# Point mutations in a minibinder against bacterial peptide deformylase

Target sequence: MAALKIVELGEPVLRQQCRKVTVINKKIKKLLDGMRETMYRSNGVGLAAPQVGVSKRIVVVDVGKGVWELINPEIVFQEGEEMGVEGCLSIPGVAGEVNRAARVRVRALDRQGRQQVITAEGLGARALQHEIDHLDGILFIDRAVKIGRQES

Starting binder sequence: MRRRFRWMSIEDLKEAWKEVKKWNEEELKEFFGDEPEGRKLFKKYMKMIKRGNSDEDLMVILNLFLLSY

Folding the sequences together gives this model.
Amino acid sequence: MAALKIVELGEPVLRQQCRKVTVINKKIKKLLDGMRETMYRSNGVGLAAPQVGVSKRIVVVDVGKGVWELINPEIVFQEGEEMGVEGCLSIPGVAGEVNRAARVRVRALDRQGRQQVITAEGLGARALQHEIDHLDGILFIDRAVKIGRQES
Amino acid sequence: MRRRFRWMSIEDLKEAWKEVKKWNEEELKEFFGDEPEGRKLFKKYMKMIKRGNSDEDLMVILNLFLLSY
């Protein structure tokens, strides 16, 4: 499985509203495979399709407990708040302090087109909110209260 | 292998941005300077301007430069 090229800050696709997936075909499943491989090779905990140049509502997340593959995800419940540090594979060397809901429930389709509901807290909740923002052209820098540069 | 970051509040970054956003290409070139990192950031900044990228995108480049010392 070949890793996909990660699109970096400045590219228009990162600021677009992504389109819903209406048909889950072999091409979509192959995209999911490529996104997972790309996420793992980059040591990321999440990846959204626009980050690999595809303007579709697809994200993958793995916070250490196996991969969530989410097609057309929607946050249907959120509660609390938690400040934390985020980075993004599309903005290398940059971090931000971002306030997120502490708990979320996400409804999505899996790769077989079956509905799934994921309830997450902590890093999982943060990752899901971060990746779903990408689908609306929102980057963590838009929400950060502090932005940092990685020292050399 | 803990990574270290130099931080700037978004408020401070926005304040610096108010001045930088007014500058023409020559002023920006002088600001980013002639060292390799500065030249790289200048080129990226100018490309993003030409593309019509958002203020938030452009402020990331400014943040990278201001914290490059």

The site on peptide deformylase has two parts. One is a patch of strands comprising target V85, V94 to E97 and V145 to Q150, along whose edge the 69-residue binder lays its own strand. The other, formed by target L9 to R15 and L139 to D142, faces the binder's third and fourth helices.

The structures and effects on binding described here are computed estimates, plausible but not measured. Each mutant is made from, and compared with, the best design so far, called the baseline.

## S9E

Binder S9, at the end of the strand, only grazes target V145 and K146. The predicted effect of S9E on binding is favorable, and the mutant becomes the baseline.

The glutamate lies against target K146 and forms a salt bridge with it, probably supplying the reach and charge that serine lacks. Binder R4 also gains a salt bridge to target E151, and binder I10 now rests on target I147.

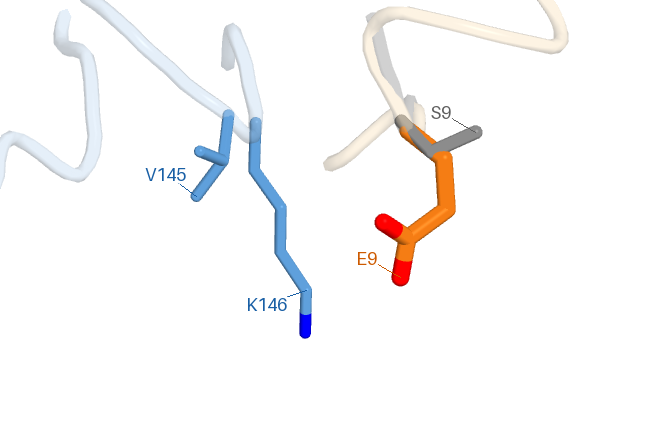
S9E beside target V145 and K146, with the old side chain in gray, the new one in orange and target residues in blue. Only one of the repeated predictions is pictured each time, with dashes for its possible hydrogen bonds; the description keeps to bonds found in a majority of the models.

## L13F

Binder L13, in the first helix, makes marginal contact with target I147. When L13F is introduced into the baseline, predicted binding is greatly weakened, so leucine stays.

The phenylalanine finds no lasting partner on the target, and the salt bridge from binder R4 to target E151 disappears. These changes hardly explain so large a loss; the ring may disturb the binder's own packing.

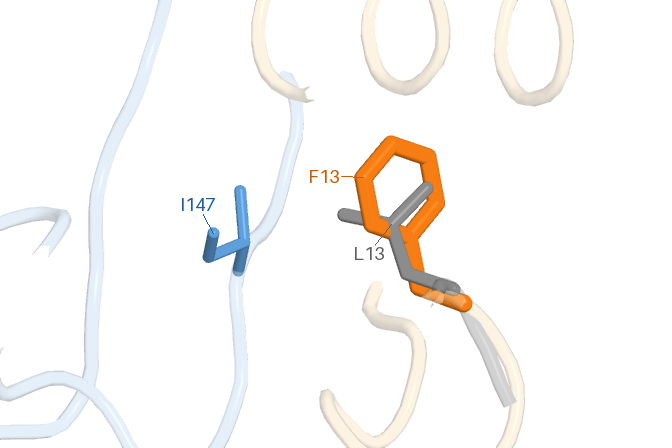
L13F shown with target I147.

## E37K

Binder E37, in the third helix, forms a salt bridge with target R149. All told, the E37K mutant is predicted to bind much more weakly, and it is set aside.

Lysine puts a positive charge beside the arginine, presumably turning attraction into repulsion. Binder R6 also ends up near that arginine, while binder F5 loses its hold on target V94 and G148.

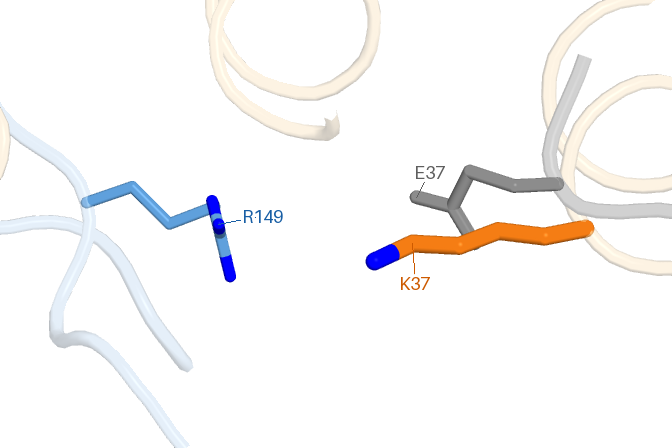
E37K shown with target R149.

## S54P

Binder S54, in the loop before the fourth helix, just brushes target R15. Set against the baseline, S54P is a predicted improvement and is carried forward.

The proline ring packs against target R15, although a hydrogen bond from binder K44 to the backbone of target L9 is lost. The gain may come from the new packing or from proline stiffening the approach to the helix.

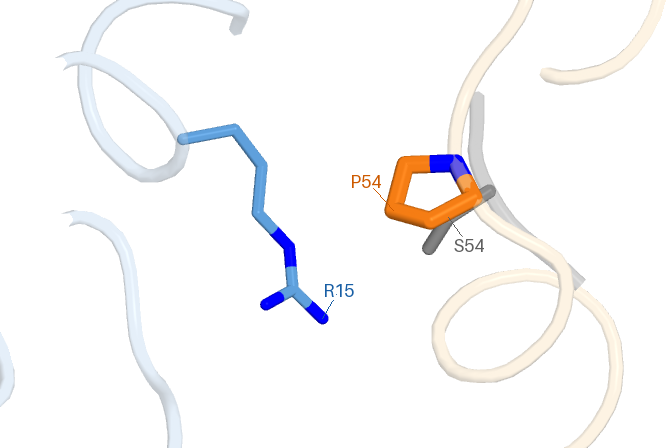
S54P shown with target R15.

## F5Y/M48F

Binder F5, in the strand, lies across target V94, A95 and G148 to Q150, while binder M48, in the third helix, rests on target L9 and G10. With F5Y/M48F engineered into the binder, the target is expected to find it a tighter partner, and both mutations enter the baseline.

Each new residue touches the same target residues as its predecessor, so the contacts do not explain the gain. A flat ring may cover the exposed backbone at target G10 better than methionine does, but neither mutation can be credited separately.

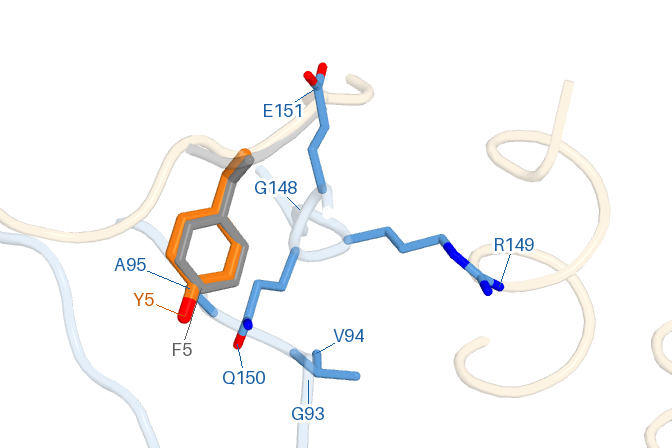
F5Y shown with target G93 to A95 and G148 to E151.

## F48I

Binder F48 covers target L9 and G10. With F48I, the model suggests that affinity will decrease, and phenylalanine is retained.

Isoleucine still meets target G10 but no longer touches L9. Methionine and phenylalanine both span the pair, which suggests that a shorter, β-branched side chain lacks the necessary reach.

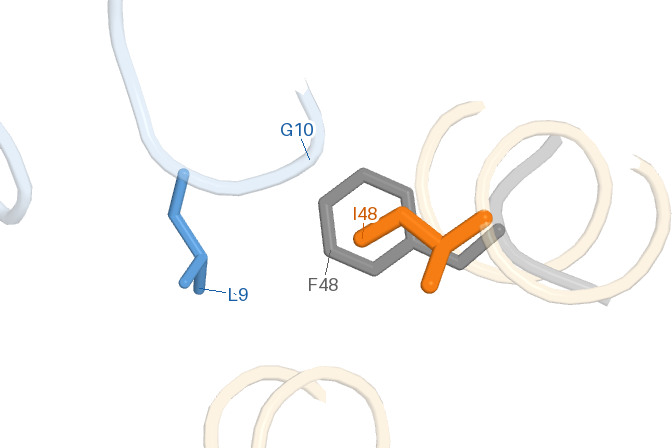
F48I shown with target L9 and G10.

## E56S

Binder E56, in the fourth helix, lies against target I141 and D142, close to the aspartate's like charge. The computed effect of E56S on binding is roughly neutral, and the baseline keeps glutamate.

Serine preserves the contact with target I141 and hydrogen-bonds to target R15 and D142. Trading a repulsion for hydrogen bonds looks attractive, but water may screen the charges and compete for those bonds, leaving little net difference.

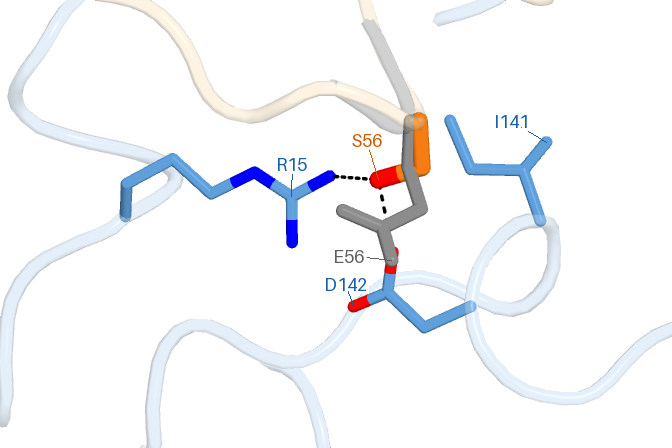
E56S shown with target R15, I141 and D142.

## L13M

Binder L13 sits at the fringe of the interface, lightly touching target I147. Introducing L13M into the baseline weakens predicted binding, and the mutation is dropped.

Like phenylalanine, methionine makes no persistent contact with the target, though its penalty is smaller. Leucine's shape may best support the junction of the first helix and the strand, with a flexible chain fitting less badly than a rigid ring.

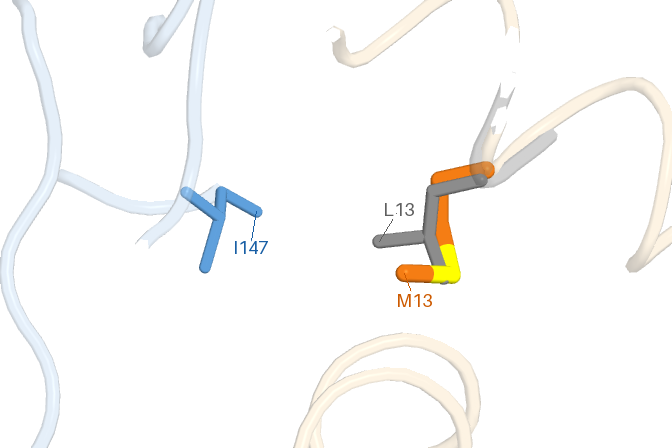
L13M shown with target I147.

## D57S

Binder D57, in the fourth helix, packs against target L9 and forms a salt bridge with target R15. Overall, the D57S mutant is expected to bind far more weakly, so aspartate remains.

Serine holds neither contact. Binder D55 takes up a salt bridge with target R15, but binder F48 leaves target L9, binder E56 leaves target I141, and the bridge from binder E37 to target R149 breaks. D57 therefore seems to position the helices in a way that a neighboring acid cannot.

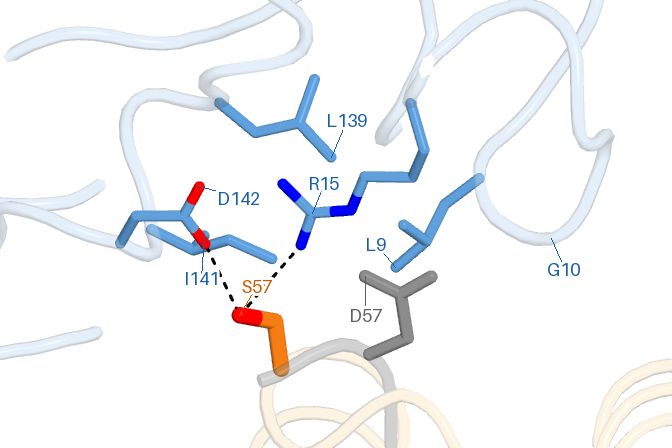
D57S shown with target L9, G10, R15, L139, I141 and D142.

## Y5N

Binder Y5 spans target V94, A95 and G148 to Q150. Relative to the baseline, Y5N is a large predicted regression and is not kept.

Asparagine has no stable contact with the target. The backbone hydrogen bonds on either side, from binder R4 to target E151 and from binder R6 to target R149, also vanish. The aromatic ring probably holds this end of the binder strand against the target.

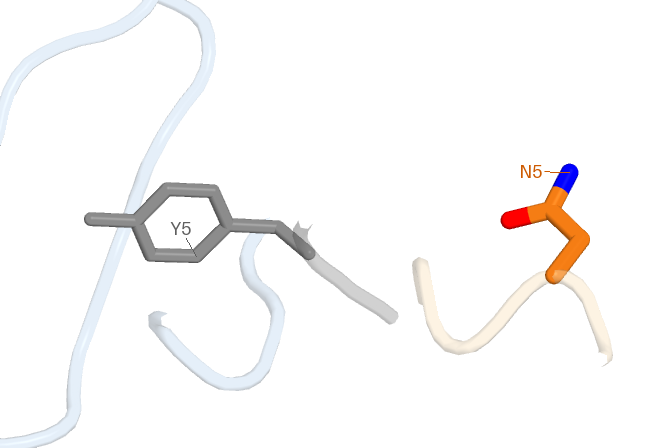
Y5N, with the old binder superimposed on the new pose and no target residue near enough to be drawn.

## I10L/F48V

Binder I10, at the start of the first helix, makes a backbone hydrogen bond with target V145 and packs against V145 and I147; binder F48 covers target L9 and G10. If I10L/F48V is built in, the target is predicted to find the binder a much looser partner. Neither mutation is adopted.

Leucine keeps both interactions with target V145 but loses I147, and valine merely skims target G10. The valine's poor reach agrees with the F48I result, although the loss cannot be apportioned between the two mutations.

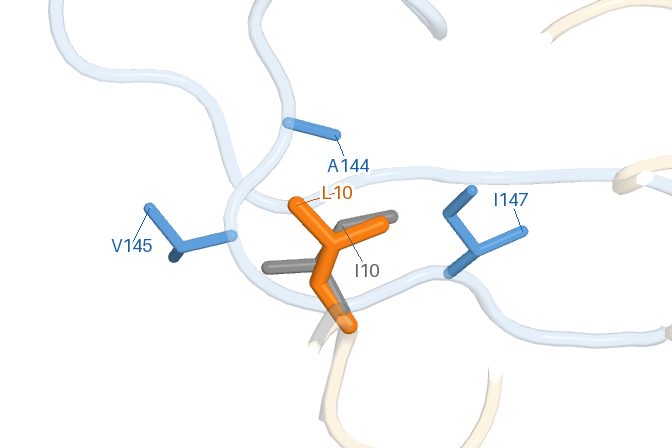
I10L shown with target A144, V145 and I147.

## Y5D

The ring of binder Y5 bridges the target strands carrying V94 and A95 on one side and G148 to Q150 on the other. In the event of Y5D, modelled affinity falls sharply, and tyrosine stays.

Aspartate makes no steady contact, and the backbone bonds of binder R4 and R6 are lost as in Y5N. The binder also shifts, bringing its D55 onto target L9 and R15 and its L58 onto target I141. Since neutral asparagine fares similarly, the missing ring is a likelier cause than the added charge.

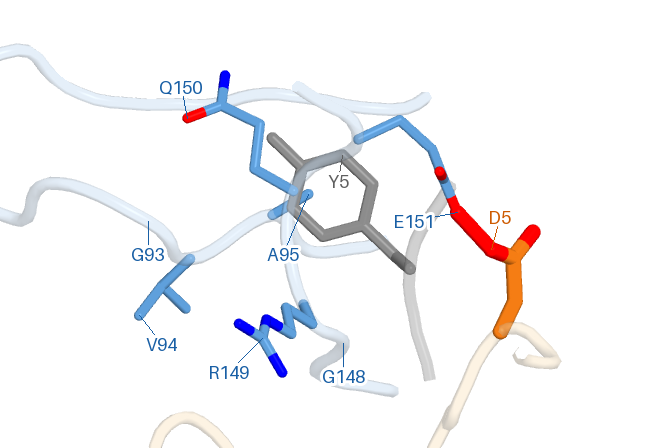
Y5D shown with target G93 to A95 and G148 to E151.

## M8Y

Binder M8, in the strand, pairs with target I147 through a backbone hydrogen bond. The predicted effect of M8Y on binding is strongly detrimental, and the baseline is unchanged.

The backbone bond survives and binder L13 now packs against target I147, but binder E37 loses target R149, binder F48 loses target L9, and binder R4 no longer packs on target E151. Such scattered losses suggest that the bulky ring alters how the binder's strand and helices fit together.

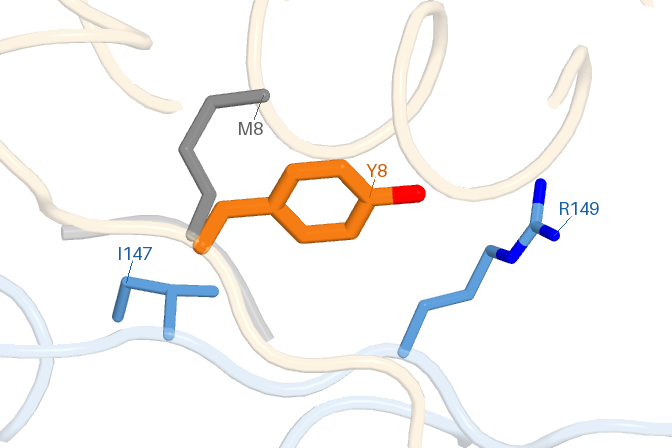
M8Y shown with target I147 and R149.

## N63M

Binder N63, in the fourth helix, touches only target I147. When N63M is introduced, predicted binding improves, and this mutant becomes the baseline.

Methionine keeps that contact and extends to target V94, G148 and R149. A longer, flexible, nonpolar side chain probably fills this largely hydrophobic patch better than a short amide, which is costly to strip of water.

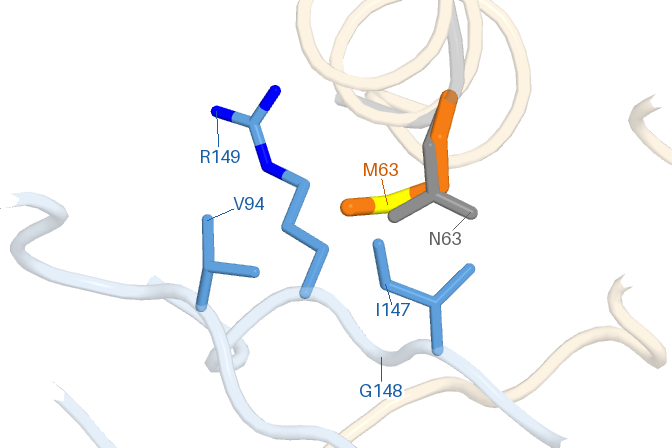
N63M shown with target V94, I147, G148 and R149.

## R4G

Binder R4, just before the strand, meets target E151 through a backbone hydrogen bond, packing and a salt bridge. On balance, the R4G mutant is predicted to bind about as well as the baseline, which keeps arginine.

Glycine retains only the backbone bond. The side-chain interactions thus appear dispensable, as is common for exposed ion pairs near chain ends.

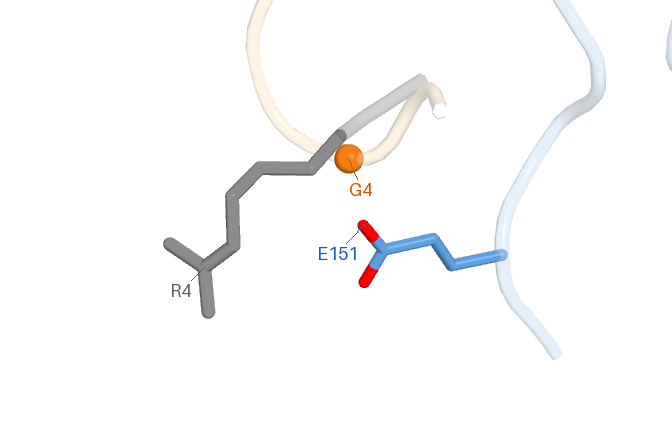
R4G shown with target E151.

## R3M

Binder R3, in the N-terminal loop, leans on target Q150. Compared with the baseline, R3M brings essentially no predicted change and is not carried forward.

Methionine leans on the same glutamine. The contact presumably uses the aliphatic stretch that both side chains offer and does not depend on charge.

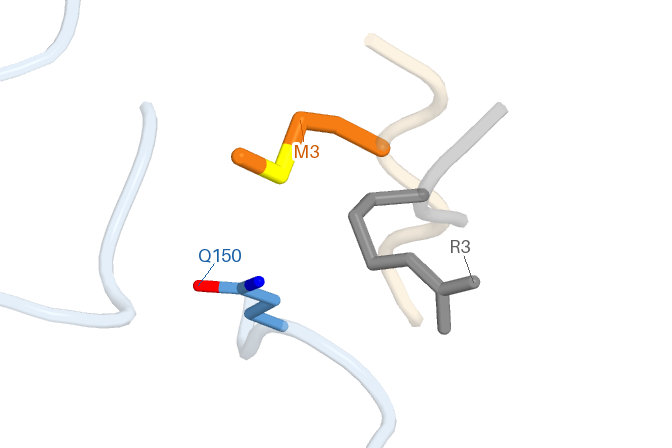
R3M shown with target Q150.

## L64Q

Binder L64, in the fourth helix, packs against target V94 and R149, and its backbone hydrogen-bonds to that arginine. If L64Q is introduced, the target is expected to find the binder a much unchanged partner, so leucine is retained.

Glutamine keeps the contact with target V94 and the backbone bond but gives up the packing against R149. The position may be exposed enough to accommodate a polar side chain of similar size.

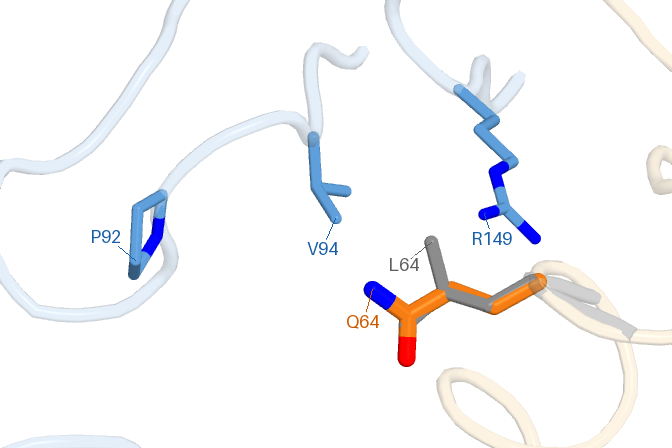
L64Q shown with target P92, V94 and R149.

## The final design

The best design overall carries F5Y/S9E/M48F/S54P/N63M. It is predicted to bind far better than the starting binder, and its interface is modelled with confidence.

Final binder sequence: MRRRYRWMEIEDLKEAWKEVKKWNEEELKEFFGDEPEGRKLFKKYMKFIKRGNPDEDLMVILMLFLLSY

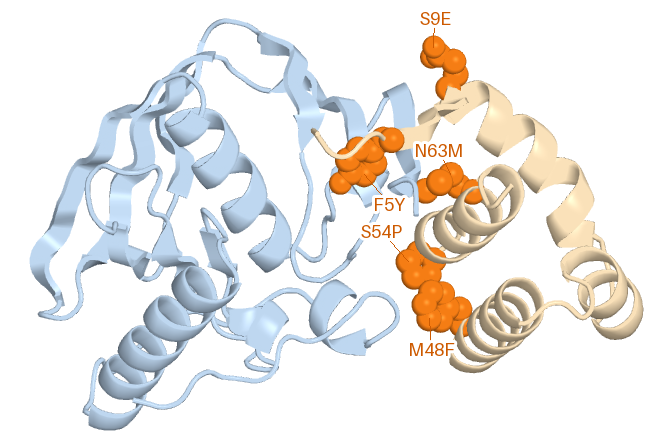
The final complex, with the target in pale blue, the binder in pale orange and side chains that differ from the start as orange spheres.

## What the target wants from a binder

The predictions favor a binder strand paired with the target backbone from V145 to E151 and held down by an aromatic ring at binder position 5. Binder W7 and V60 also lie in the interface, but their contributions are untested. Among the helical positions, the predictions prefer methionine at binder 63, over target V94 and I147 to R149, and a long or aromatic side chain at binder 48, reaching target L9 and G10. Proline is favored at binder 54.

They also favor acids opposite the target's basic residues: binder E9 for target K146, binder E37 for target R149 and binder D57 for target R15. Binder positions 3, 4, 56 and 64 tolerate the substitutions tried.

The changes to avoid, by these predictions, are small polar residues at binder 5, short branched ones at 48, a positive charge at 37 and loss of the acid at 57. Binder M8 and L13 are also best left alone, since their replacements lower predicted binding even though these side chains scarcely touch the target.